Scientist: The binder covers a mostly helical, arginine-rich surface on a MarR family transcriptional regulator from Methylobacterium.

The target is: MAAGPPEDLRRELISQLMETARLLRYYVDRRARDRGMTRAEWLILLRLSEREGLSQVELADLLELRPISLVPLLDRLVRRDWVERRRGIADRRSNHLYLTEAGRAAVAGLDGLREDIARHVVGEPAPHDVRTALSLLRQMKERIKADEPDAALSALMAPDVPVPTEAG

The starting design, a 77-residue minibinder, is: MSDEEKERMLEELQEELFRLYYILDNGDLGEFERHIVLDAILDVIDDMFNIIFDETDEDYEELVELMQRKYRERYGQ

Backbone model:
């Protein structure tokens, strides 16, 4: 690649990426509803299957969920006996989250769903095309991370376009 | 979570959503800012859906359509 792409092509790529991510988010949510859960609940179960014992704050940070959303999600997962809360030993105000046996079974049942979503959305492109797309996405993520060395701080900051708020 | 707390949370989320719809309709947004606002809208709708999912047969698209209709009724569109 002797010169970079035209500026309109760069902007189109960003626009398409953002729109595709929103469409995928919606599609995953619809498919999770077929299994009686929300997308957010599914992501909680997956994260806990990777790292049990997370606090609610840690889990919210990892999932980039708004704290207002997490309480009803966890309440529902606990009611279903998929997640259990254990109070922290050092800080009794903290709740640490664990999968139950039923929760692990529910996560295992989602593996097929994950594969089906990937097959439907990605289809059957040539492996070269997939590798090229992955390479581009990794480079973009690296450029973003390099411009934001404190990713935790960046996650706490509002978007550049302010969201209007009214006093409660 | 009590029914009263859920109702209060849903009211607050609806007001936040309407502010975002208003920015989308009336803001001088570039394409990038438009995407940021649309993502914020989805975040609020997801929060509302996560609160009501267990208590209604309403699906995600029906919730979106309802909120857009309520916004139009309040703001004349």
């Amino acid at each position: 690649m002797a010169a970079g792409p035209p500026e309109d092509l760069r902007r189109e790529l960003i626009s398409q990426l953002m729109e595709t991510a929103r469409l995928l988010r919606y599609y995953v949510d619809r498919r999770a509803r077929d299994r009686g859960m929300t997308r957010a609940e599914w992501l909680i179960l997956l994260r806990l299957s990777e790292r049990e014992g997370l606090s609610q704050v840690e889990l919210a940070d990892l999932l980039e969920l708004r704290p207002i959303s997490l309480v009803p999600l966890l309440d529902r997962l606990v009611r279903r006996d998929w997640v259990e809360r254990r109070r922290g030993i050092a800080d009794r105000r903290s709740n640490h989250l664990y999968l139950t046996e039923a929760g692990r079974a529910a996560v295992a049942g989602l593996d097929g769903l994950r594969e089906d979503i990937a097959r439907h959305v990605v289809g059957e492109p040539a492996p070269h095309d997939v590798r090229t797309a992955l390479s581009l996405l990794r480079q973009m993520k690296e450029r973003i991370k390099a411009d934001e060395p404190d990713a935790a701080l960046s996650a706490l900051m509002a978007p550049d376009v302010p969201v209007p708020t009214e006093a409660g | 979570m009590s029914d009263e707390e859920k109702e209060r949370m849903l009211e607050e989320l609806q007001e936040e959503l309407f502010r975002l719809y208003y920015i989308l309709d009336n803001g001088d947004l570039g394409e990038f800012e438009r995407h940021i606002v649309l993502d914020a809208i989805l975040d609020v709708i997801d929060d509302m859906f996560n609160i009501i999912f267990d208590e209604t047969d309403e699906d995600y698209e029906e919730l979106v359509e309802l909120m857009q209709r309520k916004y139009r009724e309040r703001y004349g569109q």

Colleague: The binder's second helix makes most of the contacts, flanked by the first and third. All structures and binding changes here are computed, not measured.

Scientist: Tell me what p.Leu29Phe + p.Phe49Glu does to affinity.

Colleague: Lowers it, in the prediction, so the start remains our working design. Binder loop residue Leu29 has no steady contact, while Phe49 in helix two rests against target Arg33 and Thr38. Losing that ring may hurt, but the mutant has no reliable pose to interpret.

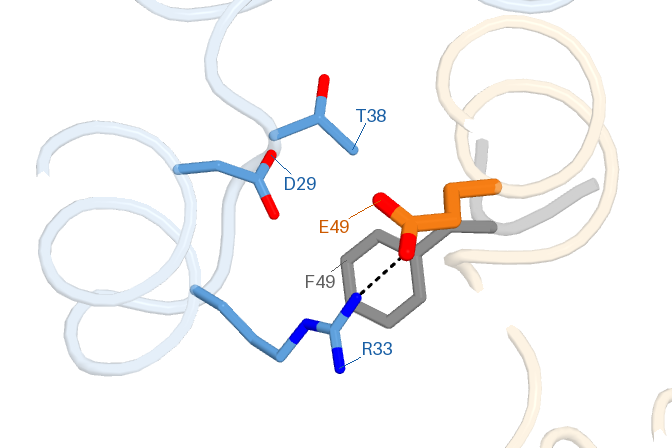
p.Phe49Glu near target Asp29, Arg33 and Thr38, with the old side chain gray, the new one orange and target residues blue. Here and below, any dashes link polar atoms that lie close in one sampled model; the discussion ignores those that don't recur across predictions.

Scientist: Does p.Asp46Gln + p.Phe53Tyr gain or lose affinity?

Colleague: Neither; predicted affinity is conserved, and we keep the working design. In helix two, neutral Gln46 gives up the aspartate's salt bridges to target Arg25 and Arg39. Tyr53 retains only target Thr38 and Arg76 from the phenylalanine's broader patch. New contacts from binder Phe32 and His35 may compensate.

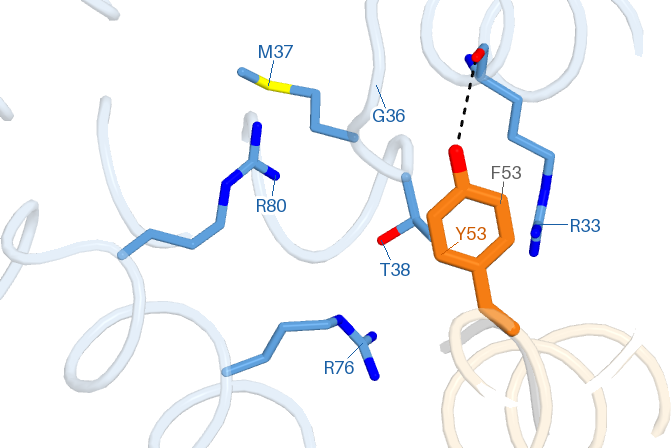
p.Phe53Tyr with target Arg33, Thr38, Arg76 and neighbors.

Scientist: Imagine the working design with p.His35Asn + p.Phe49Tyr. How would it compare?

Colleague: Higher predicted affinity, so this becomes the working design. Asn35, in helix two, loses the histidine's hydrogen bond to target Ser15 but stays against Met18 and adds a backbone hydrogen bond with Arg22. Tyr49 still touches target Thr38 and now hydrogen-bonds to Arg33. Either mutation could be responsible.

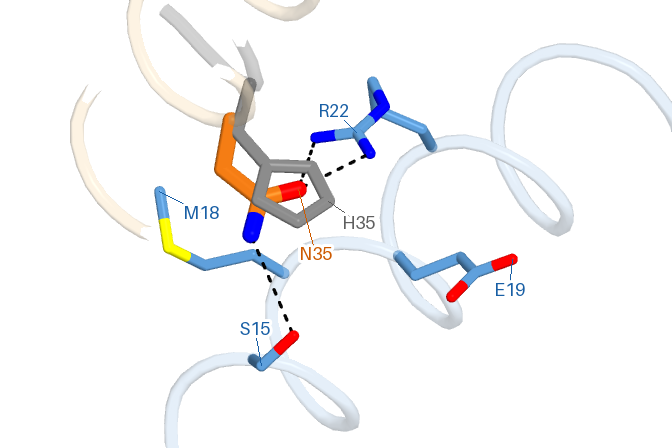
p.His35Asn with target Ser15, Met18, Glu19 and Arg22.

Scientist: How does p.Leu42Asp + p.Tyr60Glu alter the interaction?

Colleague: It is predicted to weaken, so we discard both. Leu42, in helix two, lies against target Arg22 and Arg25; aspartate gains a salt bridge to Arg22 and a hydrogen bond to Tyr26. In helix three, Glu60 replaces a ring touching target Tyr26 and Asp29 with a negative charge near Asp29. Repulsion and lost nonpolar surface may outweigh the new bonds.

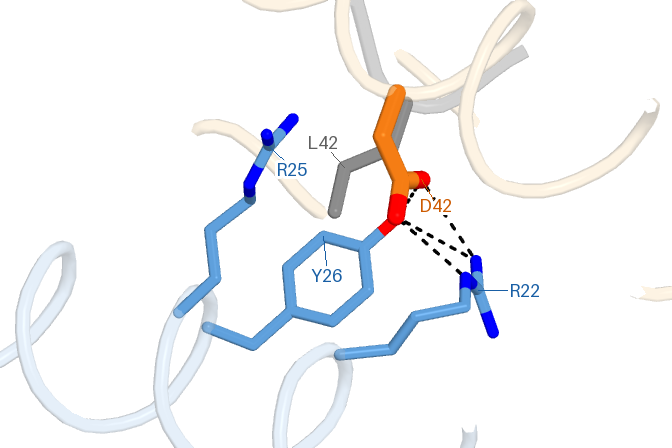
p.Leu42Asp with target Arg22, Arg25 and Tyr26.

Scientist: What does p.Tyr60Leu do to affinity?

Colleague: Raises it, by prediction, and we carry it forward. Leucine touches the same target Tyr26 and Asp29, and binder Tyr49 now reaches Asp29 too. A compact, uncharged side chain may fit better here, though the contacts barely distinguish the two.

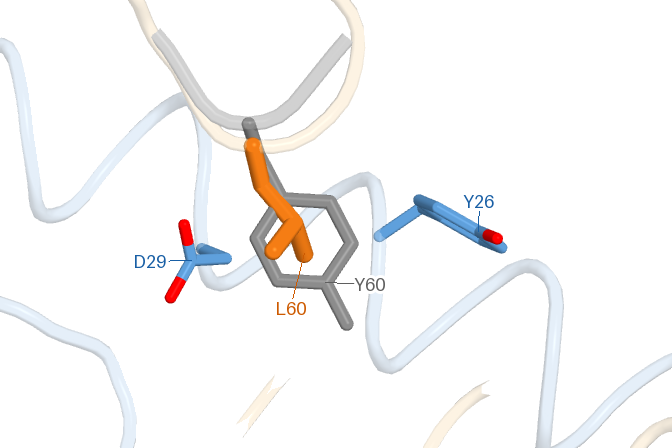
p.Tyr60Leu with target Tyr26 and Asp29.

Scientist: Explain whether p.Met1Gln gains or loses affinity.

Colleague: Neither, in the model, so methionine stays. At the binder's tip it touches target Pro72, whereas glutamine finds no lasting partner. That contact seems to contribute little.

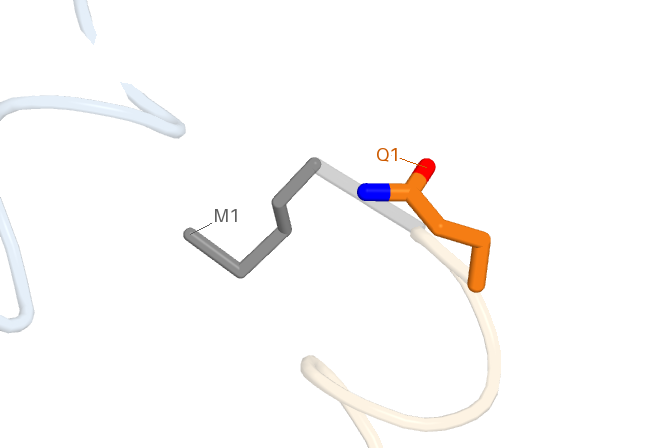
p.Met1Gln, with the old binder laid onto the new pose and no target residue close enough to draw.

Scientist: Suppose only p.Asn50Tyr differs from the working design. How does it compare?

Colleague: Lower predicted affinity, so we keep Asn50. This helix-two residue hydrogen-bonds to target Thr38 and touches Leu73. Tyrosine touches more, adding target Ala40 and Ser69, but loses the Thr38 hydrogen bond, while binder Asp47 loses packing against target Arg66 and Ser69. The ring may be crowding the site.

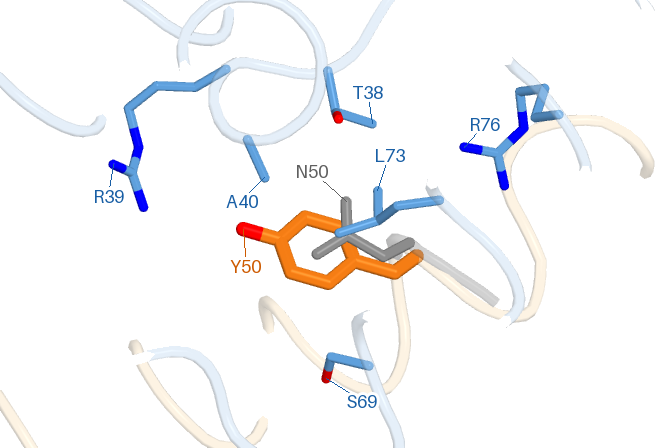
p.Asn50Tyr with target Thr38, Ala40, Ser69, Leu73 and neighbors.

Scientist: State how p.Asp54Lys + p.Leu60Met alters the interaction.

Colleague: It is greatly diminished in the prediction, and neither is kept. Asp54, late in helix two, forms salt bridges with target Arg76 and Arg79. Lysine loses both and brings positive charge near Arg80. Met60 preserves leucine's partners, so the charge reversal is the likelier cause, although it isn't isolated.

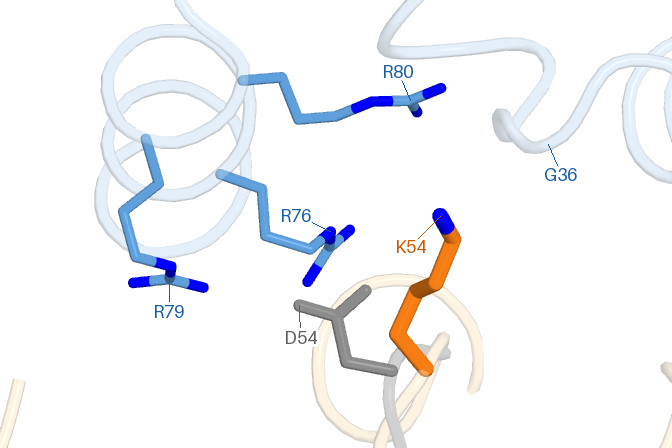
p.Asp54Lys with target Gly36, Arg76, Arg79 and Arg80.

Scientist: Tell me what p.Asp46Glu does to affinity.

Colleague: Raises the predicted affinity, and it joins the working design. Glutamate keeps the salt bridges to target Arg25 and Arg39, despite approaching negatively charged Asp29. Its extra length may improve their geometry, though the earlier glutamine mutant suggests the bridges aren't indispensable.

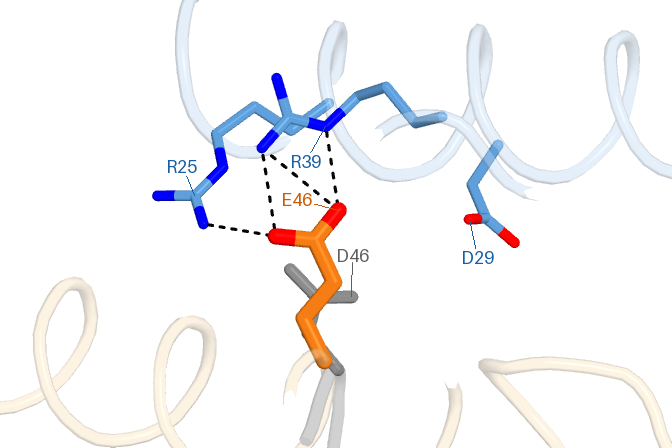
p.Asp46Glu with target Arg25, Asp29 and Arg39.

Scientist: Does p.Phe53Ala gain or lose affinity?

Colleague: Neither, as modelled, so the working design stands. The ring lies across target Arg33, Gly36, Met37, Thr38 and Arg76; alanine leaves only a backbone hydrogen bond with Arg33. New contacts elsewhere, including a salt bridge from binder Asp59 to target Arg30, may offset the loss.

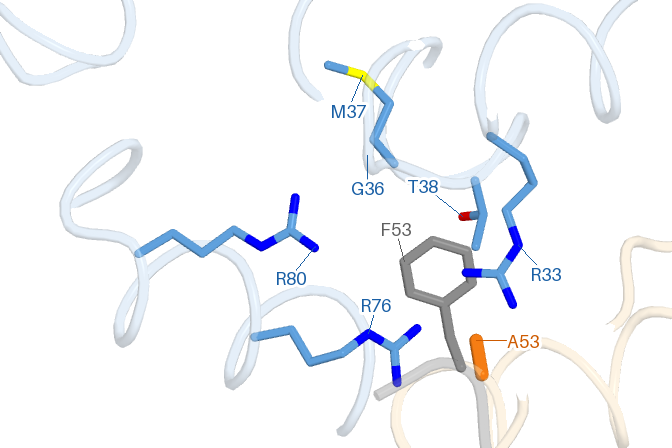
p.Phe53Ala with target Arg33, Gly36, Met37, Thr38 and Arg76.

Scientist: Imagine a version with p.Glu58Met + p.Val64Thr. How would its affinity compare?

Colleague: Higher, the model predicts, and both go forward. Binder loop position 58 keeps its backbone hydrogen bond with target Arg33. In helix three, threonine touches target Tyr26 as valine does, but adds a hydrogen bond at similar size. That could explain the gain, though the mutations aren't separated.

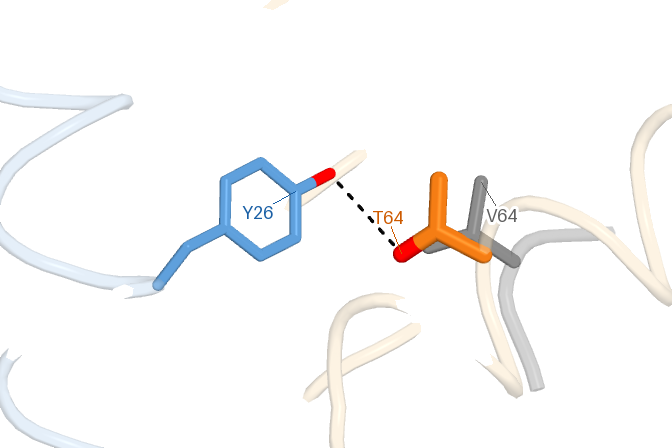
p.Val64Thr with target Tyr26.

Scientist: How does p.Asp57His alter the interaction?

Colleague: The prediction leaves it essentially unaltered, and aspartate stays. Both versions of this binder loop residue hydrogen-bond to target Arg33 through backbone, which may be why the side chain matters little.

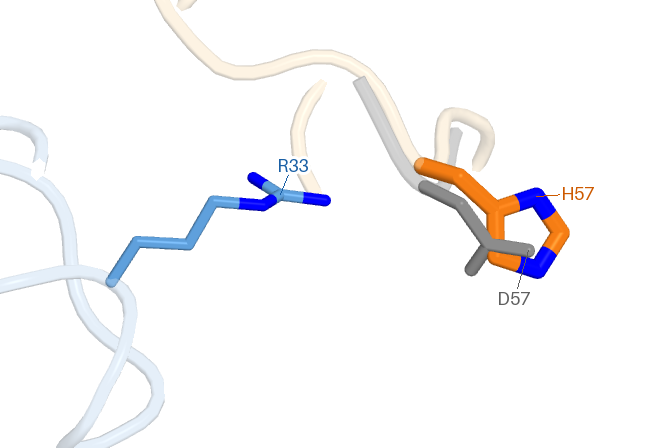
p.Asp57His with target Arg33.

Scientist: What does p.Asp47Tyr do to affinity?

Colleague: Lowers it sharply in the model, so we retain Asp47. From helix two, aspartate forms a salt bridge with target Arg66, hydrogen-bonds to Ser69 and touches Ile68. Tyrosine merely rests against Ser69. This site appears to need the small carboxylate's polar bonds.

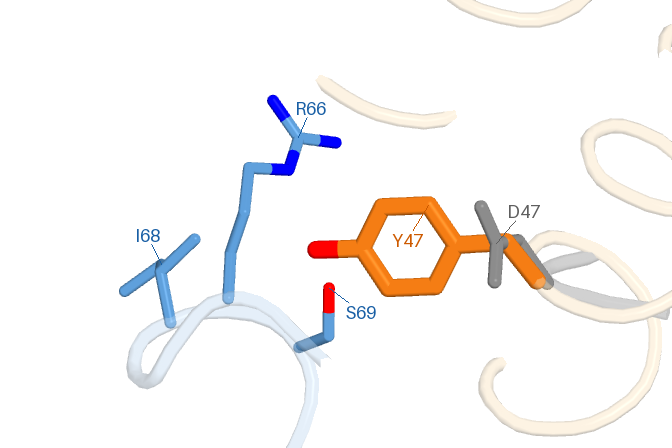
p.Asp47Tyr with target Arg66, Ile68 and Ser69.

Scientist: Explain whether p.Met9Ala + p.Phe53Ala gains or loses affinity.

Colleague: It gains predicted affinity and becomes the working design. Ala9, in helix one, still touches target Ile68, while Ala53 only grazes the ring's former patch. Binder Asn50 now packs against target Ser69, and binder Leu60 against target Arg25, so less bulk may let the helices settle differently. Alone, p.Phe53Ala makes little difference in an earlier background, which hints at a role for Ala9 or the combination.

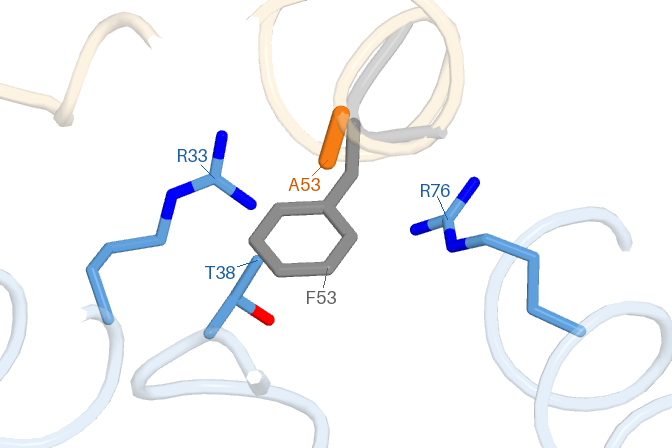
p.Phe53Ala with target Arg33, Thr38 and Arg76, the old binder laid onto the new pose.

Scientist: Picture the working design with p.Ile51Leu + p.Leu60Val. How does it compare?

Colleague: Lower predicted affinity, so neither is adopted. In helix two, position 51 shifts from target Ile68 to Pro72. Shorter Val60 no longer reaches target Arg25, and binder Tyr49 loses its contacts with target Asp29. Valine may underfill the site, but either mutation could contribute.

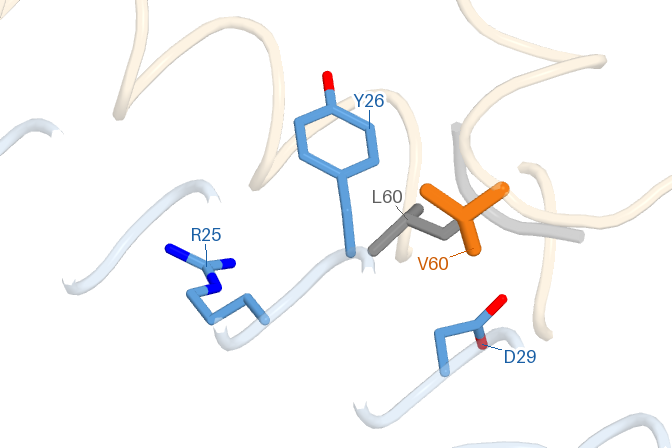
p.Leu60Val with target Arg25, Tyr26 and Asp29.

Scientist: State how p.Tyr22Met alters the interaction.

Colleague: The modelled interaction is about the same, so tyrosine stays. Neither side chain at this helix-one position contacts the target consistently, which fits that result.

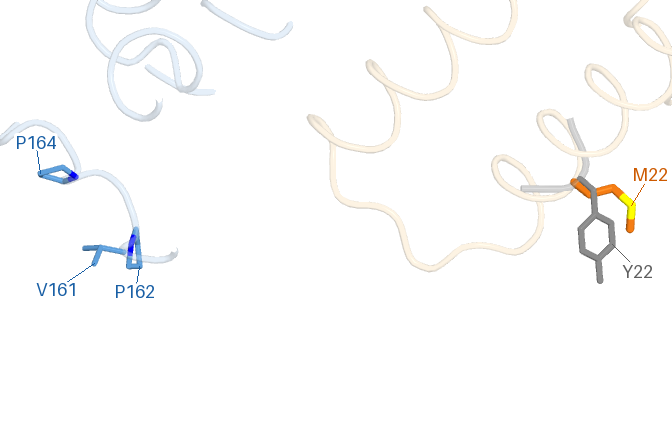
p.Tyr22Met with target Val161, Pro162 and Pro164.

Scientist: Which design comes out best overall?

Colleague: The one carrying p.Met9Ala + p.His35Asn + p.Asp46Glu + p.Phe49Tyr + p.Phe53Ala + p.Glu58Met + p.Tyr60Leu + p.Val64Thr. It is predicted to bind far better than the start, with a confidently modelled interface.

Its sequence is: MSDEEKERALEELQEELFRLYYILDNGDLGEFERNIVLDAILDVIEDMYNIIADETDMDLEELTELMQRKYRERYGQ

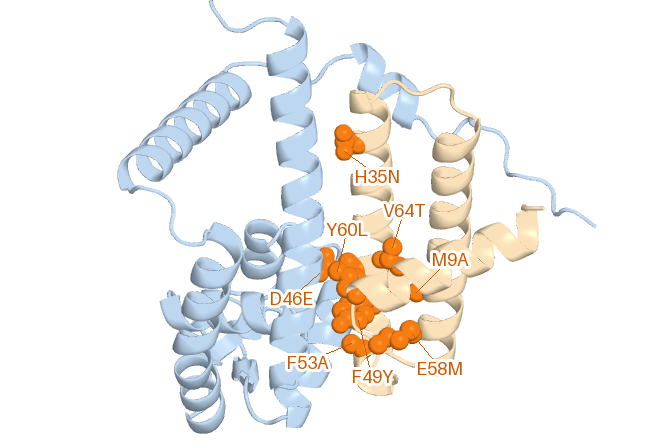
The final complex, target pale blue and binder pale orange, with side chains that differ from the start as orange spheres.

Scientist: What does this target want from a binder?

Colleague: The predictions favor acids facing its arginines: binder Asp47 at target Arg66, Glu46 at Arg25 and Arg39, and Asp54 at Arg79. Binder Asp39 and Asp43 add salt bridges, though neither is varied here. Around target Tyr26, the predictions favor leucine at binder position 60 and, less certainly, 42.

Binder Asn35, Tyr49 and Thr64 supply hydrogen bonds, and alanine suits 9 and 53, though all five enter through paired mutations. Binder positions 1, 22 and 57 tolerate the changes tried. The predictions argue against bulky rings at binder positions 47 and 50 and, from paired mutants, against positive charge at 54 or negative charge at 60, beside target Asp29.